Target sequence, an ABM domain-containing protein from Actinomycetes: MVELEIYPERLDEFVAGIGANSRASRSEKGCLRFDVQHDLQIPVKFHFYEIYTDEDAFRIHHRQAPHYAEWQNVVARCVVPGTQHNTYAEPLFPQDIPEAAQPDRAQGLLPNTVGQR

Starting minibinder, 92 residues: MRLPTAEVEARFRAEFERALRRVRMTGAERAEWERLFEEFVETFRRTRGRPEGVVALLRRYSKFAKAAKKAPPENARVALELIKRLHRAAQQ

Computed backbone of the complex, before any changes:
Amino acid sequence: MVELEIYPERLDEFVAGIGANSRASRSEKGCLRFDVQHDLQIPVKFHFYEIYTDEDAFRIHHRQAPHYAEWQNVVARCVVPGTQHNTYAEPLFPQDIPEAAQPDRAQGLLPNTVGQR
Amino acid sequence: MRLPTAEVEARFRAEFERALRRVRMTGAERAEWERLFEEFVETFRRTRGRPEGVVALLRRYSKFAKAAKKAPPENARVALELIKRLHRAAQQ
């Protein structure tokens, strides 16, 4: 999970940039979910809820994608420094993730991937 | 359970009028804030309950924030607080 805060005058630029990044990220074979959430109390605060099939899908393939490089330019322009916080976790019940059960994605997530976390 | 749209709009107007009482501004600045506010209310009315509504309102907050950046610091602070209160009211 990612949390961050945006310069308020750059909210429209941020929305465009995260829209592009999240849509491209959801096209990655190893990205099962990328939800962009707007905080209900703090209008400049956002949450990203991301699920990847394994650590390499996140650390290597996602971070080496061209859309990730473009995302870093958006961060430099829009995100208030020091406000981004990343929380890393693994699924307690990986078998309950709906995207892991989809035929196109589930073949990469057979028992060794889902059941070992 | 969401409040009726008219009730939420009344809350928006109360927040806006409260913000106007806390600032000293030129007639031109006041007219700009009134225009931005009415555009926000119209956007909320048009998009409430629709998927595109969250982004539509975010773009309105951005317009307010850009105007606030040009304002004297005390007016800018009030405008940014107004954005926060409008956002919270929009969740009702």
């Amino acid at each position: 999970m990612v949390e961050l805060e945006i310069y308020p005058e750059r909210l429209d630029e941020f929305v465009a940039g995260i829209g592009a990044n999240s849509r491209a990220s959801r096209s990655e074979k190893g990205c099962l979910r990328f939800d962009v959430q707007h905080d209900l109390q703090i209008p400049v605060k956002f949450h990203f809820y991301e699920i990847y099939t394994d650590e390499d899908a996140f650390r290597i393939h996602h971070r080496q994608a061209p859309h990730y490089a473009e995302w870093q330019n958006v961060v430099a322009r829009c995100v208030v420094p020091g406000t981004q916080h990343n929380t890393y976790a693994e699924p307690l019940f990986p078998q309950d993730i709906p995207e892991a059960a989809q035929p196109d994605r589930a073949q990469g997530l057979l028992p060794n991937t889902v059941g070992q976390r | 359970m969401r409040l009726p749209t008219a009730e939420v709009e009344a809350r928006f107007r109360a927040e806006f009028e409260r913000a106007l009482r806390r600032v000293r501004m030129t007639g031109a600045e006041r007219a700009e804030w009134e225009r931005l506010f009415e555009e926000f209310v119209e956007t909320f009315r048009r998009t409430r309950g629709r998927p595109e509504g969250v982004v539509a309102l975010l773009r309105r907050y951005s317009k307010f924030a850009k105007a606030a950046k040009k304002a004297p610091p005390e007016n800018a602070r009030v405008a940014l607080e107004l954005i926060k209160r409008l956002h919270r009211a929009a969740q009702q």

The site has two main parts. Binder helix 3 lies against the target stretch from Pro8 to Val15, including the acidic Glu9 and Asp12, and reaches the strand residues His38 and Phe46. Binder helix 4 follows the target loop from Asp39 to Val44. All structures and binding effects here are computed, not measured. Each variant is built on the best design so far, called the parent.

## Variant 1: V55F+A65H

If the binder takes on V55F+A65H, its engagement with the target will likely be severely impaired. In the parent, Val55 rests on target Val15, and Ala65 sits against target Pro8 and Glu9. With rings at both positions, the variant has no reliable placement. Crowding is plausible, but neither swap is tested alone.

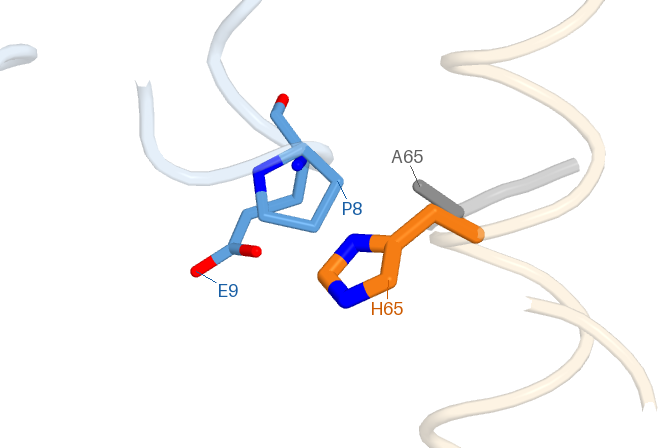
A65H laid onto the parent's pose near target Pro8 and Glu9, with the old side chain gray, the new one orange and target residues blue. Only one of the repeated predictions is pictured each time, with dashes for its possible hydrogen bonds; a bond that most other predictions lack is treated as absent in the text.

## Variant 2: L58F

The predicted effect of L58F on binding is a large reduction. The parent's Leu58 nestles among target Val15, His38 and Phe46, whereas the variant finds no convincing pose. Phenylalanine is also hydrophobic, so the trouble probably lies in fitting its larger, rigid ring.

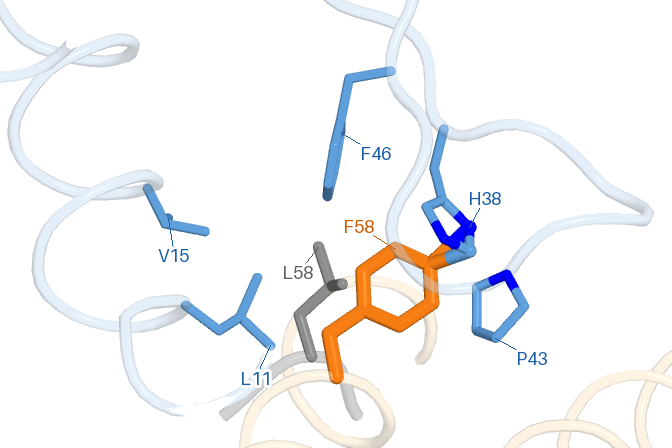
L58F with target Leu11, Val15, His38, Pro43 and Phe46.

## Variant 3: L58F+S62T

Here L58F+S62T sharply lowers predicted binding. The parent's Ser62 hydrogen-bonds to target Asp12, and threonine keeps the hydroxyl while adding a methyl group. The complex is again uncertain. Since L58F alone is already damaging, this shows only that S62T does not rescue it.

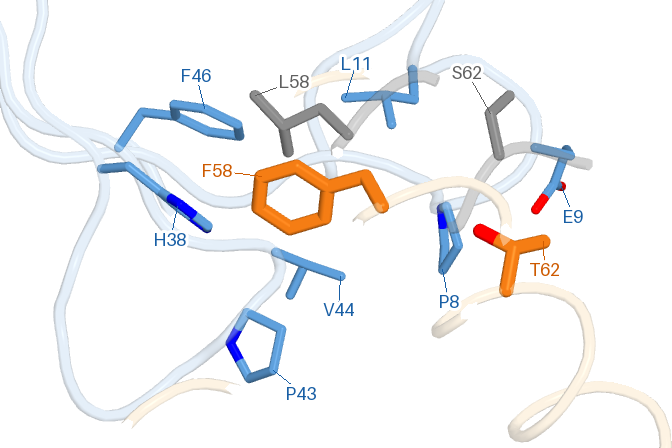
L58F+S62T with target residues including Glu9, Leu11, His38 and Phe46.

## Variant 4: H87Y

Next to the parent, the H87Y variant is predicted to bind far worse. Binder His87 hydrogen-bonds to the backbone of target Asp39 and lies against Gln41 and Pro43. Tyrosine leaves no dependable pose, perhaps because its longer side chain overshoots the backbone that histidine reaches.

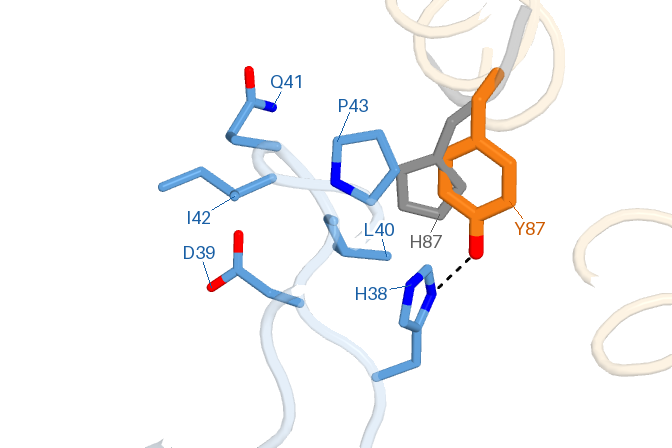
H87Y beside target residues His38 through Pro43.

## Variant 5: K84T

With K84T, the binder's engagement with the target will likely be enhanced. Thr84 touches target Pro43, as the lysine does, and contacts appear elsewhere: binder Leu58 meets target Leu11, and binder His87 meets target Leu40. The shorter, uncharged side chain may let both helices settle more snugly. K84T is carried forward.

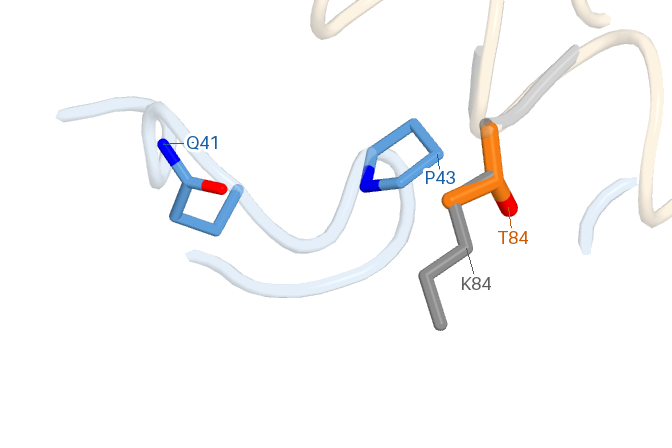
K84T with target Gln41 and Pro43.

## Variant 6: A65I+I83M

Judged against the new parent, the computed effect of A65I+I83M is a large drop in binding. One swap adds branched bulk facing target Pro8 and Glu9, and the other puts a longer, more flexible chain by target Pro43. No trustworthy pose emerges, and this variant cannot separate their effects.

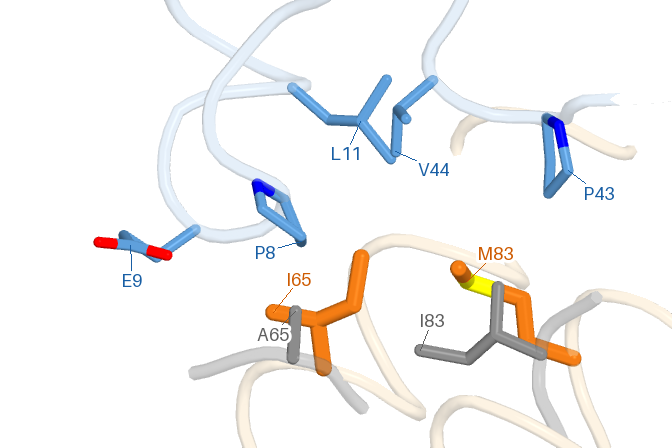
A65I+I83M with target Pro8, Glu9, Leu11, Pro43 and Val44.

## Variant 7: P4S+T84V

Here P4S+T84V keeps predicted binding about steady. Binder position 4 lies in a loop and makes no lasting target contact with either residue. Val84 rests on target Pro43 like the similarly shaped threonine, which suggests that the hydroxyl is dispensable. The parent keeps Pro4 and Thr84.

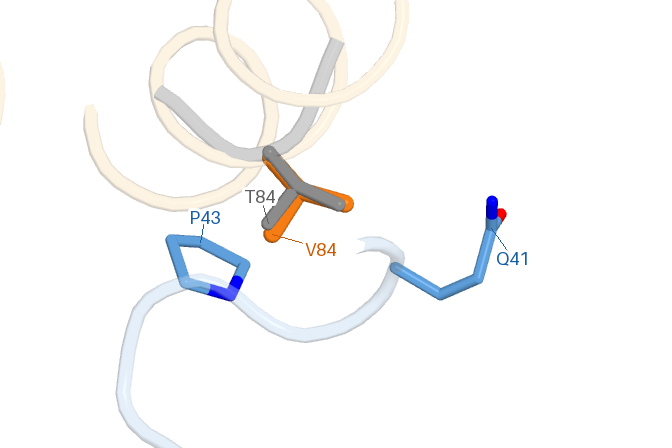
T84V with target Gln41 and Pro43.

## Variant 8: S62W

The S62W variant is expected to bind far worse than the parent. Binder Ser62 now fits against target Leu11 and Asp12, hydrogen-bonding to both the backbone and the side chain of Asp12. Tryptophan removes the hydroxyl and probably overfills the space, and the variant cannot be placed with confidence.

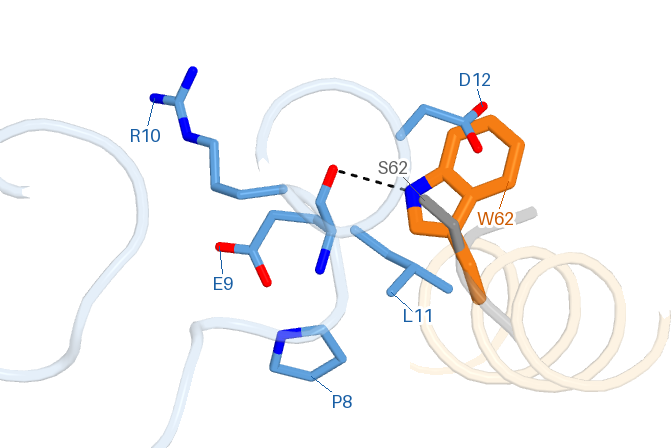
S62W beside target residues Pro8 through Asp12.

## Variant 9: L58F+Y61V

If the binder takes on L58F+Y61V, binding will likely be greatly weakened. The parent's Leu58 contacts target Leu11, Val15, His38 and Phe46, while its Tyr61 leans on target Pro43. The variant has no settled pose, so shrinking a neighbor on the helix apparently does not compensate for Phe58.

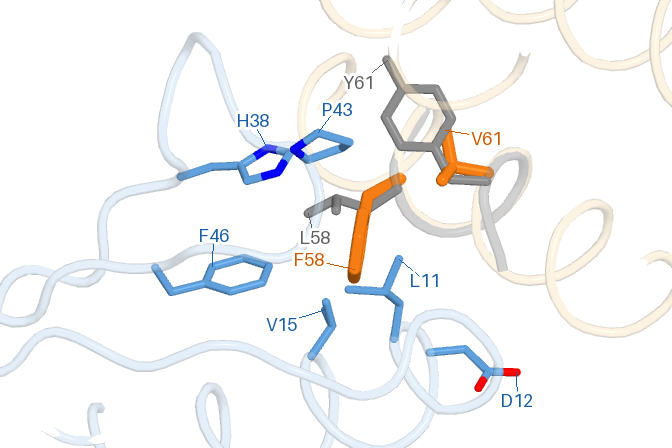
L58F+Y61V laid onto the parent's pose, with target residues including Leu11, Val15, Pro43 and Phe46.

## Variant 10: H87N

The modelled effect of H87N on binding is a steep reduction. In this parent, His87 hydrogen-bonds to the backbone of target Asp39 and Leu40 and presses against Leu40, Gln41 and Pro43. Asparagine can also form hydrogen bonds, yet yields no reliable complex. Taken with H87Y, this suggests that histidine's reach and ring shape both matter.

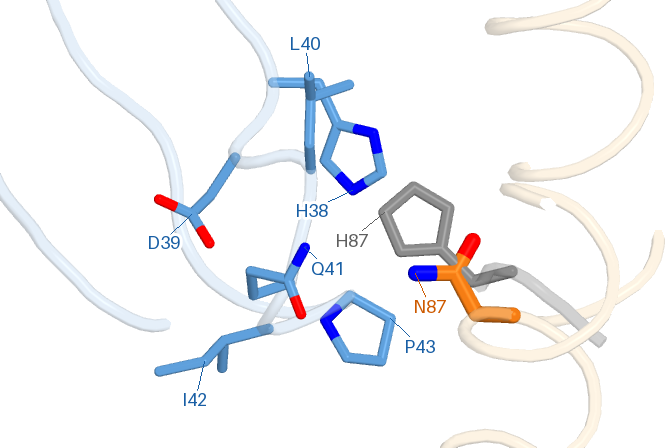
H87N beside target residues His38 through Pro43.

## Variant 11: R59I+R88L

Here R59I+R88L raises predicted binding. Binder Arg59 has no stable target contact, and Ile59 only grazes target Asp12. On helix 4, Arg88's hydrogen bond to the backbone of target Gln41 gives way to Leu88 packing against that residue. Compact nonpolar chains may cost less to hold in place than flexible arginines, though neither swap can be credited alone. Both join the parent.

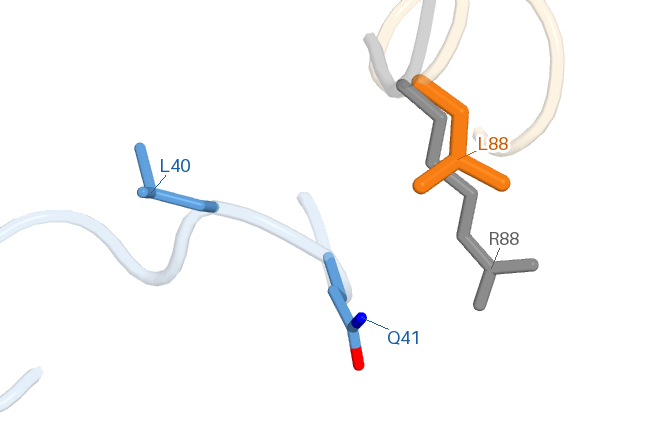
R88L with target Leu40 and Gln41.

## Variant 12: A65I

Next to the updated parent, the A65I variant is computed to bind much worse. Ile65 keeps alanine's contacts with target Pro8 and Glu9, but binder Ile83 loses target Pro43. Extra bulk on helix 3 may lever helix 4 away from the loop, which could also help explain variant 6.

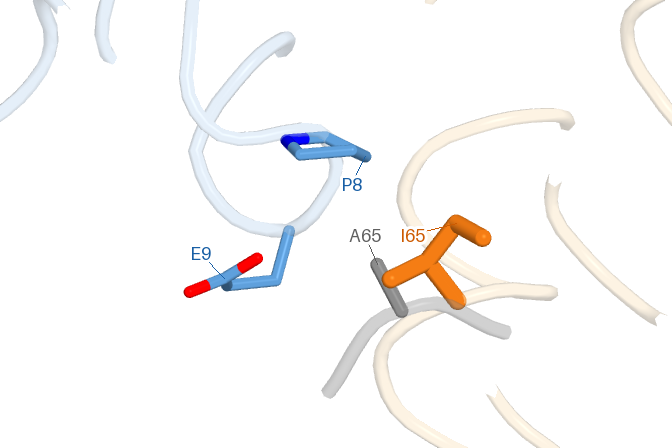
A65I with target Pro8 and Glu9.

## Variant 13: F64L+R77E

If the binder takes on F64L+R77E, its engagement will likely be enhanced. Neither position 64 on helix 3 nor position 77 on helix 4 holds a steady target contact, before or after, so the contacts do not explain the gain. Both swaps are carried forward.

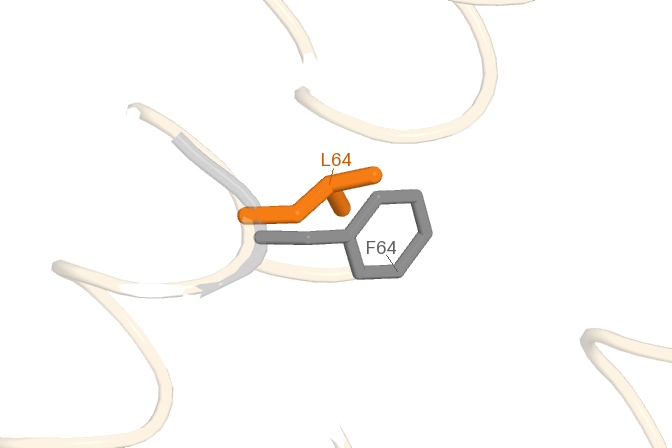
F64L, with no target residue close enough to be drawn.

## Variant 14: Y61N+K66N

The predicted effect of Y61N+K66N is a large loss of binding. The parent's Tyr61 now only brushes target Leu11, but its Lys66 lies along target Glu9 and forms a salt bridge with Asp12. The variant has no credible pose. Losing the charge pair is a plausible cause, although removing the tyrosine ring may also contribute.

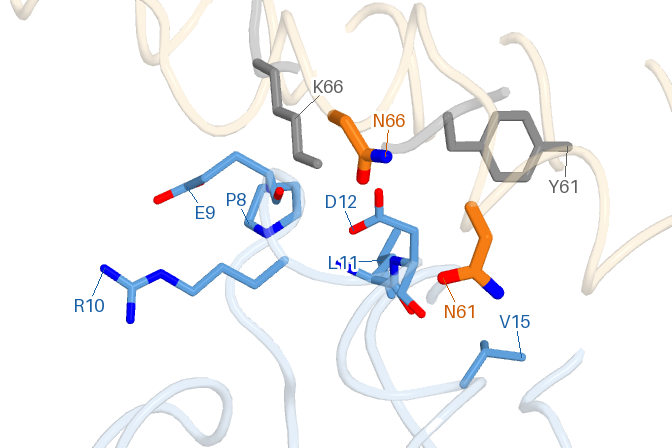
Y61N+K66N laid onto the parent's pose, with target residues including Glu9, Leu11 and Asp12.

## Variant 15: V55M+L88N

Here V55M+L88N greatly lowers modelled binding. Met55 still meets target Val15, but Asn88 only skims target Leu40 and Gln41, where leucine packs against Gln41. Binder Gln91 also loses its packing and backbone hydrogen bond with target Leu40. The end of helix 4 seems to loosen, though either swap could be responsible.

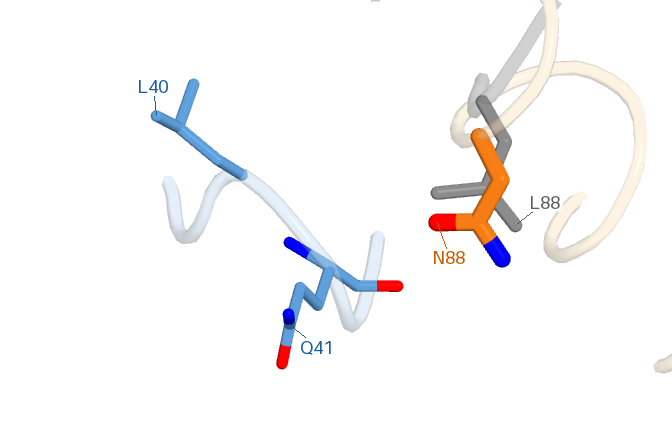
L88N with target Leu40 and Gln41.

## Variant 16: L58V+T84V

Compared with the parent, the L58V+T84V variant is predicted to bind far worse. Val58 retains target Leu11, Val15 and His38 but no longer reaches Phe46, while Val84 stays on target Pro43. Because T84V appears tolerated in variant 7, the shortened side chain at 58 is the likelier cause.

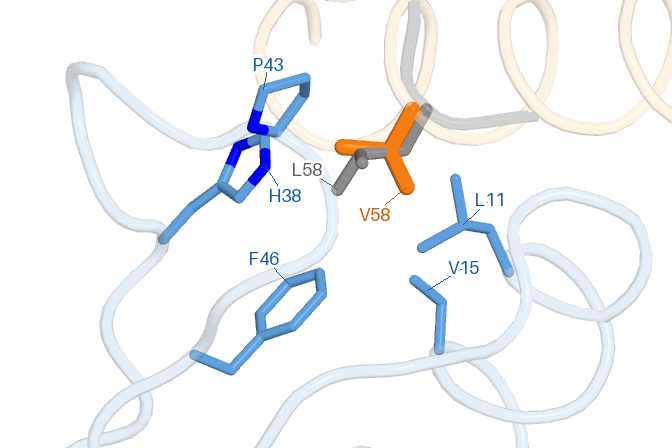
L58V with target Leu11, Val15, His38, Pro43 and Phe46.

## The final design

The best design is variant 13, which carries R59I+F64L+R77E+K84T+R88L. It is predicted to bind far better than the start, with a confidently modelled interface.

Final sequence: MRLPTAEVEARFRAEFERALRRVRMTGAERAEWERLFEEFVETFRRTRGRPEGVVALLIRYSKLAKAAKKAPPENAEVALELITRLHLAAQQ

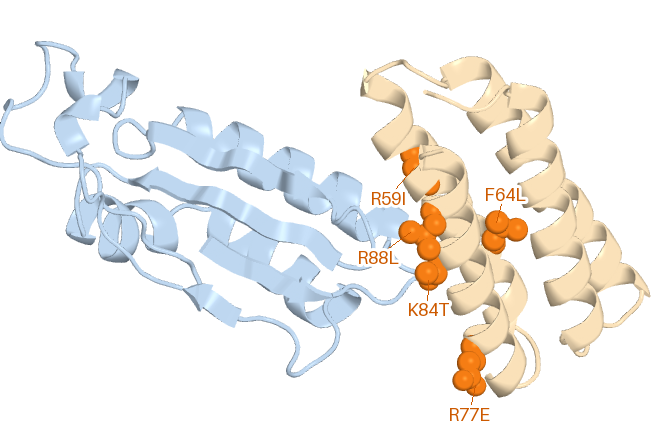
The final complex, with the target pale blue, the binder pale orange and side chains that differ from the start as orange spheres.

## What this target wants

On binder helix 3, the predictions favor leucine at 58, long enough to reach target Phe46 and slim enough to fit among Leu11, Val15 and His38. Binder Val55 adds cover on target Val15. Small residues suit positions 62 and 65: serine to hydrogen-bond with target Asp12, and alanine against target Pro8 and Glu9. Binder Lys66 and Lys69 supply positive partners for target Asp12 and Glu9, respectively.

On helix 4, they favor His87 and Gln91 to hydrogen-bond with the target loop's backbone. Binder Ile83 and a compact threonine or valine at 84 cover target Pro43, and binder Leu88 rests on target Gln41. The support for Leu88, like that for Ile59, Leu64 and Glu77, comes only from paired swaps.

The predictions argue against phenylalanine or valine at 58, bulky residues at 62 or 65, and tyrosine or asparagine at 87. Paired swaps also caution against giving up the charge at 66 or the nonpolar packing at 88.